# Reading an antibody interface with ferrous iron transport protein A

The target is ferrous iron transport protein A from Flavobacteriaceae, or possibly one domain of it. The binder is an antibody Fv with a heavy chain (HC) and a light chain (LC). Every structure and binding outcome here is a computer prediction, not a measurement.

Target sequence: MTHSTKKYISDLEEGQKAIIKDIDIDCIPLKIIELGCFPGAEVEMIQKATFNDPLYINIDGTYLSIRKEMAALIEIDNK

Starting design: VH: QVQLVQSGAEVKKPGASVKVSCKAFGYTFTDDAIHWVRQAPGQGLEWVGWILPDNGLTNYAQKFQGRVTMTRDTSISTAYMELSRLRSDDTAVYYCAREANYEDEQEIWGQGTMVTVSS VL: DIQMTQSPSSVSASVGDRVTIACRASESIYGSLNWYQQRPGKAPQLLIYAASNLESGVPSRFSGSGSGTDFTLTINSLQPEDFATYYCQQDLISPWTFGGGTKLEIK

Modelled complex:
Amino acid sequence: MTHSTKKYISDLEEGQKAIIKDIDIDCIPLKIIELGCFPGAEVEMIQKATFNDPLYINIDGTYLSIRKEMAALIEIDNK
Amino acid sequence: QVQLVQSGAEVKKPGASVKVSCKAFGYTFTDDAIHWVRQAPGQGLEWVGWILPDNGLTNYAQKFQGRVTMTRDTSISTAYMELSRLRSDDTAVYYCAREANYEDEQEIWGQGTMVTVSS
Amino acid sequence: DIQMTQSPSSVSASVGDRVTIACRASESIYGSLNWYQQRPGKAPQLLIYAASNLESGVPSRFSGSGSGTDFTLTINSLQPEDFATYYCQQDLISPWTFGGGTKLEIK
């Protein structure tokens, strides 16, 4: 069992906030970056839909729905 | 039976506002976003925005920012979309839809509300 | 916004034909692509979700394939009731974006 130190947006519980740590811009749609999803931006888990997909998040005041698969690609700080 | 039932057709003059309702049945209204999508006659589908019924938070397509307001009343499981300063190119059928979760087997779109804007 | 380009815009085919409709996303949407059927005067109905999964009650002559940016809807052995407009749609991230539609006309 690995001690994962990496966390992703999909790991947040409702109401939790975190700072985006790293994004592979070759794997992530430019659209989310245009909406403010870049290293240093704050993300908040607002709500998870039925069966935890999609996820409703706040990125620096912009509210988005995103599929869990994409949220699992955006690394956040471990706090 | 999961279902979204919308208010009836509206005829409006340019410059007026319209408010369309969308009542949810058969599921927990606050669990999922309600999206609004419109379709002008003979045209494709255009996303207008969404609302989270649990807290009232919204996101609107840039084209509609400043003219659209989405609200809800959780006590009657109803979402609303109001579009102001109507112009003739707002003539369309307006649909509400619950965002698909990949576990549902049934489409959950409202029947559509025709809004006609003419002088 | 993630652009969805759908082709062809219309197709005429005979009952029993195989019809293929293409959809391309401007960026990878992984498998987050839905296909809708819309009959005249009706709301869109979900046919296929997550690229390749048939919605309950959808006939097996419909199939979807693809991932990333290139997706295909296939109708094998076309039936008269398949007369409709078909839309692809991405739901990876809001805003939802739709293809321009493919009108299927039966000769």

The target site spans a strand surface (including Q47, P54, Y56 and Y63 to I66), helical positions (including I32, E69, M70 and L73) and loops carrying C27, P29, T50, F51 and R67. Binder residues always carry HC or LC and are numbered sequentially along each chain, not by an antibody scheme. The starting design is the current lead until a variant outranks it.

## Round 1: HC N101H and LC L92H

HC N101, in CDR-H3, rests against target T50 and F51. LC L92, in CDR-L3, touches target R67 and M70 and shares a backbone hydrogen bond with R67.

In two words, the prediction is far worse. The variant has no reliable pose, so contacts cannot show which histidine is responsible.

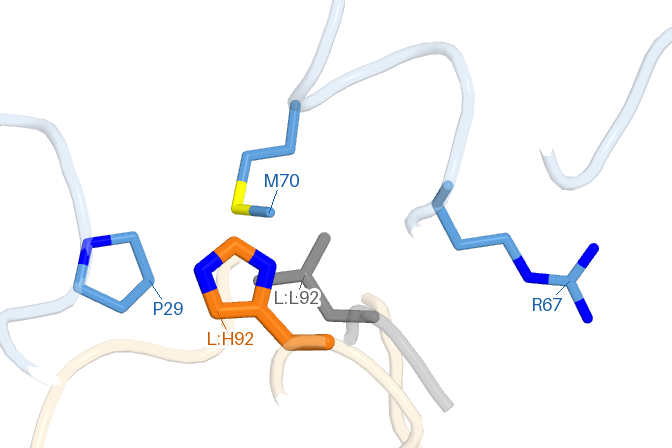
LC L92H is overlaid on the earlier pose, with the old side chain gray, the new one orange, and target P29, R67 and M70 blue. Throughout, dashed lines are the polar contacts of just the one model drawn; the text counts only contacts that most of the models share.

## Round 2: HC L57W and LC I93L

HC L57, in CDR-H2, leans on target Y63, while LC I93 sits against the hydrophobic target residues I32, I66 and M70.

Here's the takeaway: predicted binding deteriorates sharply. No dependable pose emerges. Tryptophan may be too bulky, or leucine's different branching may fit poorly.

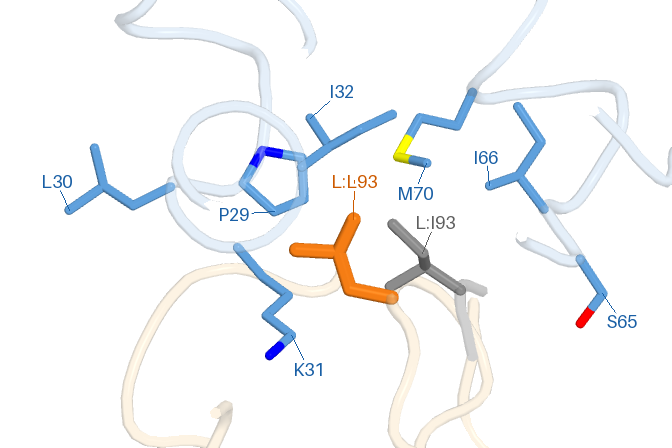
LC I93L is overlaid on the earlier pose near target I32, I66 and M70.

## Round 3: HC D32W and LC S94Y

HC D32, in CDR-H1, hydrogen-bonds to target T50, and LC S94 bonds to the backbone of target S65.

This pair goes down as a predicted regression from the current lead. The pose is uncertain, so crowding by either large ring is only a guess.

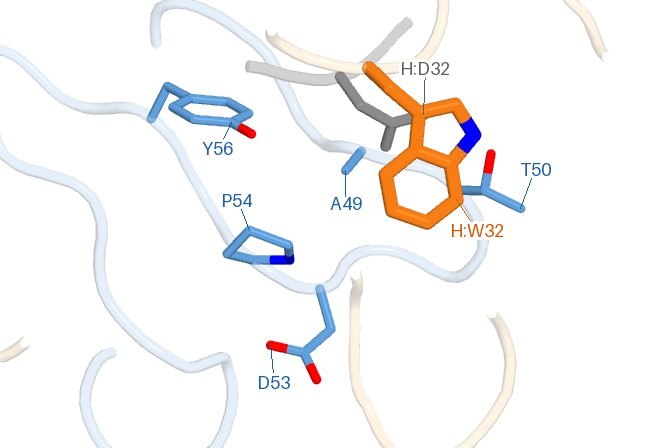
HC D32W is shown with target A49, T50 and Y56.

## Round 4: HC D32Y and HC A100L

HC D32 bonds to both the backbone and side chain of target T50. HC A100, in CDR-H3, reaches target R67 through its own backbone.

After these edits, the binder is predicted to bind tighter, and it becomes the current lead. HC Y32 keeps a bond to target T50 and lies against A49 and T50, while HC L100 preserves the R67 bond. HC N101 gains a bond to target T50, and HC D31 loses one to Q47. Added packing may help, but neither edit is tested alone.

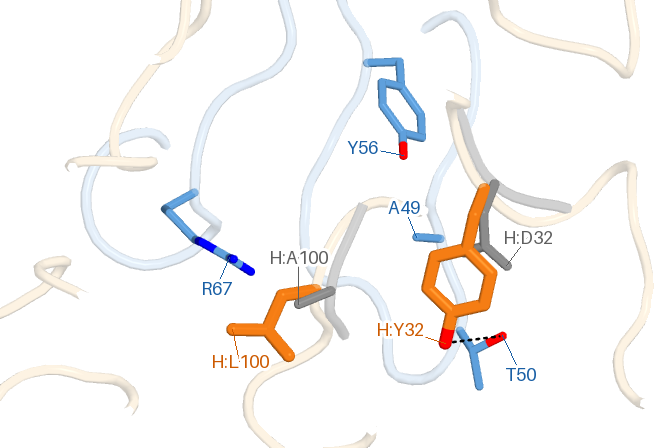
HC D32Y and HC A100L are shown with target A49, T50, Y56 and R67.

## Round 5: HC D54K and HC E103D

HC D54, in CDR-H2, only grazes target Q47. HC E103, in CDR-H3, rests on target F51.

As for this pair, it leaves predicted binding about the same, so the current lead stays. HC K54 brushes target E14 and Q47, the shorter HC D103 still reaches F51, and LC S94 adds a bond to S65. Both edited positions seem to have some latitude.

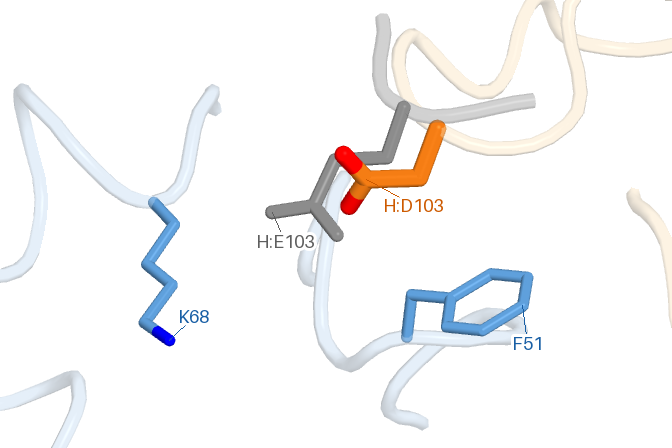
HC E103D is shown with target F51 and K68.

## Round 6: HC T30K and HC E99L

The backbone of HC T30, in CDR-H1, bonds to target Q47. HC E99, in CDR-H3, lies against target P54.

In a word, the prediction is worse. Neither new residue holds a consistent contact, and HC L100 loses its bond to target R67, although HC W50 picks up S65. The losses plausibly outweigh that gain.

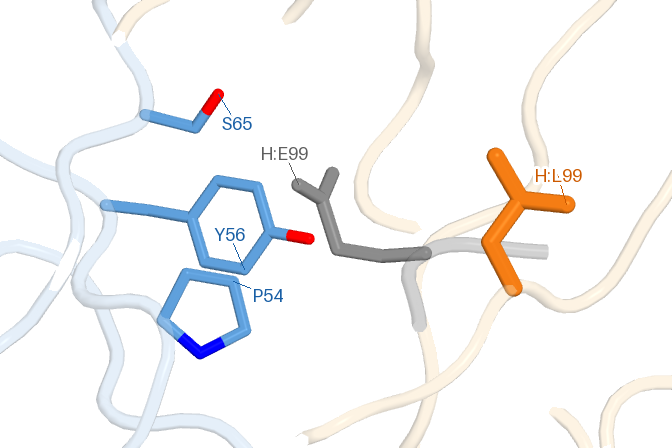
HC E99L is shown with target P54, Y56 and S65.

## Round 7: HC D54K and LC Y30L

HC D54 skims target Q47. LC Y30, in CDR-L1, covers target E69, M70 and L73 and hydrogen-bonds to the backbone of C27.

The takeaway is that predicted binding improves greatly, and both edits join the current lead. LC L30 gives up the hydrogen bond but keeps the packing, and LC I93 gains contact with target M70. HC K54 remains peripheral. Leucine may suit this helical patch better than a ring does, though its effect is not isolated.

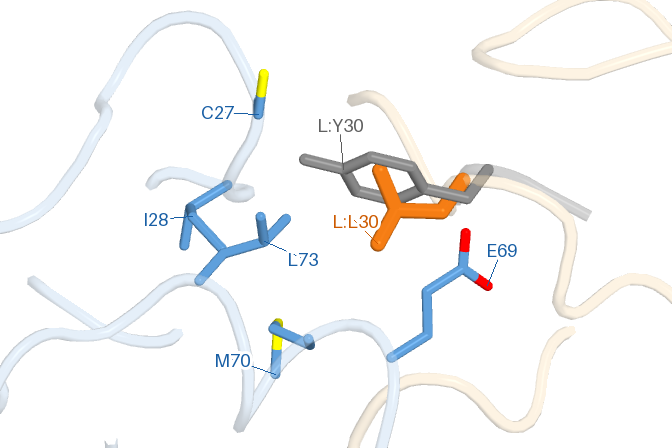
LC Y30L is shown with target C27, E69, M70 and L73.

## Round 8: LC S28D and LC L30I

In CDR-L1, LC S28 lightly touches target C27 and P29, while LC L30 sits on E69, M70 and L73.

Against the current lead, this is a computed regression. LC I30 no longer reaches target L73, and HC N59 loses its packing with Y63. LC D28 brushes target D26 through P29. Isoleucine's branching near the backbone could be the cause, as could repulsion between the aspartates.

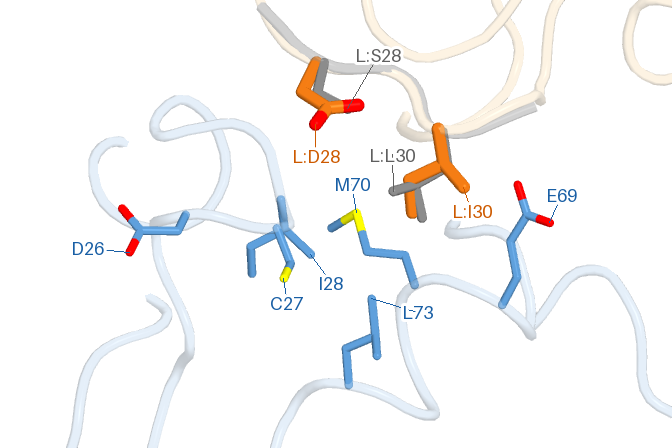
LC L30I and LC S28D are shown with target D26, C27, E69, M70 and L73.

## Round 9: LC S32M and LC S94T

LC S32, in CDR-L1, is at the fringe of target R67 and E69. LC S94 bonds to the backbone of target S65.

After these edits, the binder is expected to bind much as before, and neither is kept. LC M32 settles against target R67 and E69, LC T94 retains the bonds and adds packing with S65, and LC I93 reaches L64. Extra contacts do not necessarily improve a design.

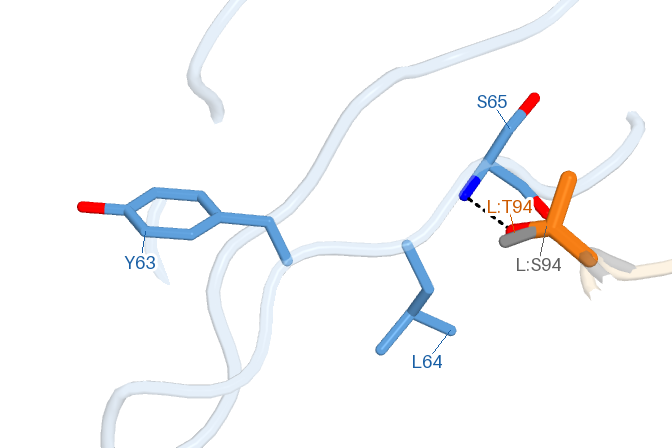
LC S94T is shown with target Y63, L64 and S65.

## Round 10: HC W50M and HC E99Y

HC W50, in CDR-H2, spreads across target Y56, Y63, L64 and S65. HC E99 now touches target P54 and Y56 and hydrogen-bonds to Y56.

This pair badly hurts modelled binding. HC M50 loses both target tyrosines, and HC Y99 keeps only P54. Both edits remove contact with target Y56, suggesting that this surface favors a broad ring alongside a well-placed hydrogen-bond acceptor.

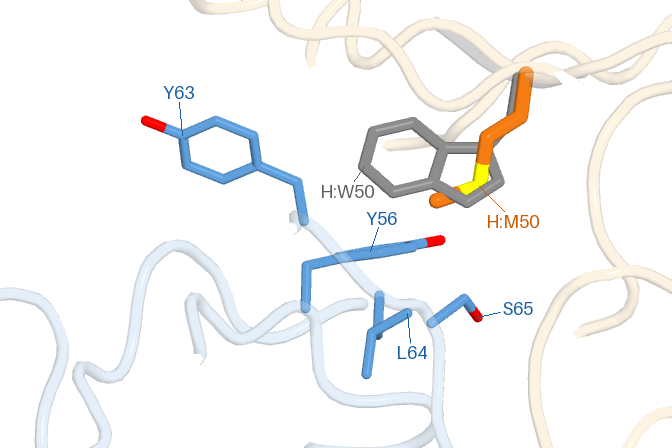
HC W50M is shown with target Y56, Y63, L64 and S65.

## Round 11: HC L52Q and LC L30F

HC L52, in CDR-H2, lies against target Q47 and Y56. LC L30 occupies the target's E69, M70 and L73 patch.

Summed up briefly, the prediction is far worse. Yet HC Q52 bonds to target Q47 and still touches Y56, LC F30 covers the same patch, and HC Y32 regains contact with T50. These contacts do not explain the drop.

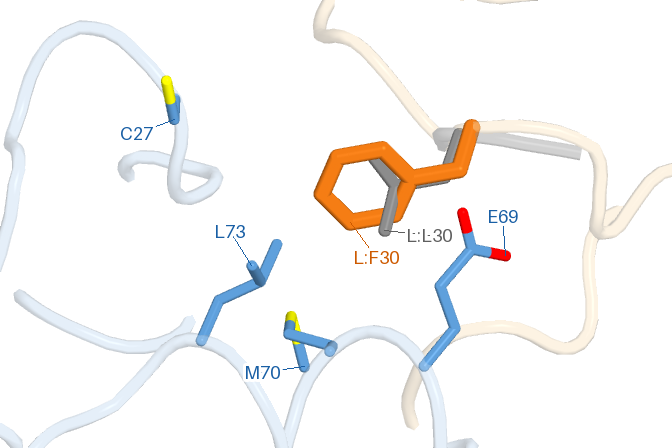
LC L30F is shown with target C27, E69, M70 and L73.

## Round 12: HC E99T and HC L100E

HC E99 engages target P54 and Y56, and the backbone of HC L100 bonds to target R67.

Here the takeaway is that computed binding deteriorates severely. There is no trustworthy pose to inspect. Threonine may be too short to reach target Y56, or moving the charge may disturb CDR-H3.

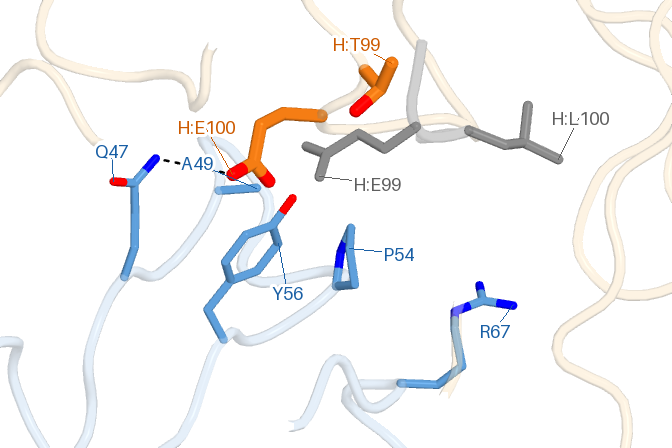
HC E99T and HC L100E are shown with target P54, Y56 and R67.

## Round 13: HC Y102T and LC L30Y

HC Y102, in CDR-H3, rests against target R67, and LC L30 against E69, M70 and L73.

The pair registers as a predicted step back from the current lead. LC Y30 recovers its bond to target C27 but misses M70. HC T102 makes no lasting contact, and its neighbors HC E99, HC L100 and HC N101 lose contacts with target P54, R67 and T50, respectively. The HC Y102 ring may brace the loop, although either edit could contribute.

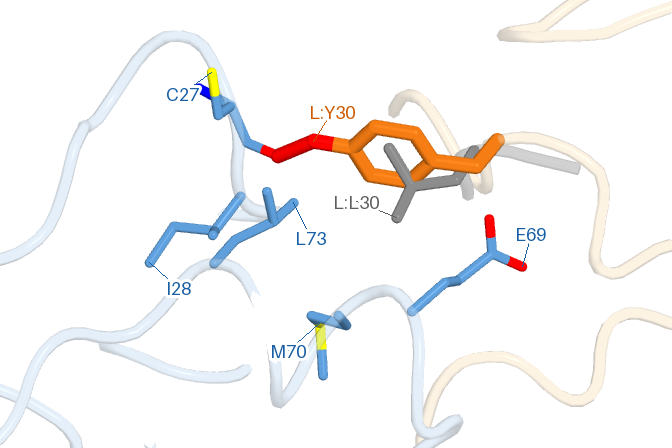
LC L30Y is shown with target C27, E69, M70 and L73.

## Round 14: LC I29V and LC G31S

In CDR-L1, LC I29 has no consistent target contact, and LC G31 only just meets target E69.

After these edits, the binder is predicted to bind tighter and takes over as the current lead. LC S31 hydrogen-bonds to target E69 through both backbone and side chain. That glutamate also gains a backbone bond from LC S32, packing from LC L92 and a light touch from LC V29. The edits together probably arrange donors around its carboxylate.

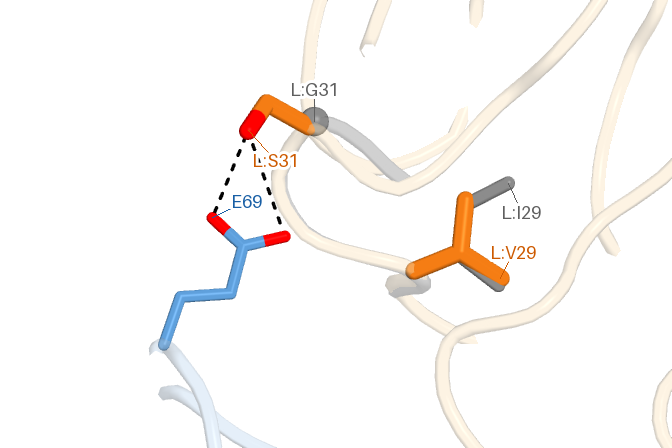
LC G31S and LC I29V are shown with target E69.

## Round 15: LC L30N and LC S31Q

LC L30 now rests on target E69 and M70, and LC S31 bonds to E69.

As for these edits, they greatly hurt predicted binding. LC N30 only skims the patch, and LC Q31 keeps just the backbone bond. Losing both hydrophobic packing and the serine hydroxyl is the likely cost.

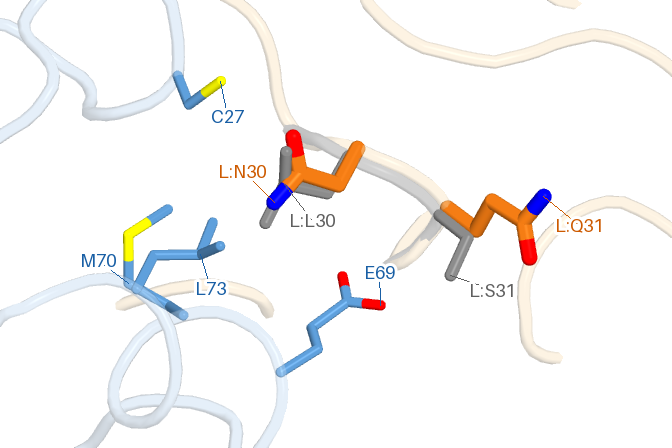
LC L30N and LC S31Q are shown with target C27, E69, M70 and L73.

## What this target wants from a binder

The best design comes from round 14 and is predicted to bind far better than the start. It carries HC D32Y, HC D54K, HC A100L, LC I29V, LC Y30L and LC G31S.

Final design: VH: QVQLVQSGAEVKKPGASVKVSCKAFGYTFTDYAIHWVRQAPGQGLEWVGWILPKNGLTNYAQKFQGRVTMTRDTSISTAYMELSRLRSDDTAVYYCARELNYEDEQEIWGQGTMVTVSS VL: DIQMTQSPSSVSASVGDRVTIACRASESVLSSLNWYQQRPGKAPQLLIYAASNLESGVPSRFSGSGSGTDFTLTINSLQPEDFATYYCQQDLISPWTFGGGTKLEIK

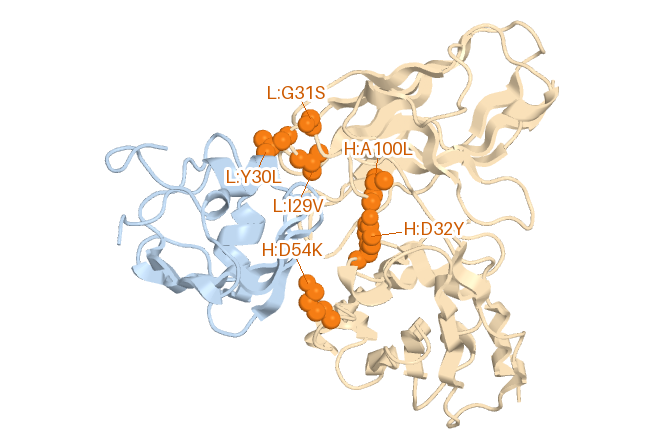
The final complex shows the target in pale blue, the binder in pale orange, and side chains that differ from the start as orange spheres.

Because the edits come in pairs, preferences at single positions are inferences. On the target's helical patch, the predictions favor leucine at LC 30 against M70 and a small hydrogen-bond donor at LC 31 for E69. Nearby, hydrophobic LC L92 and LC I93 meet target M70, LC D91 forms a salt bridge with R67, and serine or threonine at LC 94 holds the S65 backbone.

On the strand surface, they favor the broad ring of HC W50, leucines at HC 52 and HC 57, and glutamate at HC 99, gathered around target Y56 and Y63. The aromatic HC Y102 holds target R67.

The predictions argue against aromatic, polar or beta-branched replacements at LC 30, against shrinking HC W50 or HC Y102, and against replacing HC E99. They favor a well-fitting side chain over one that merely adds a contact.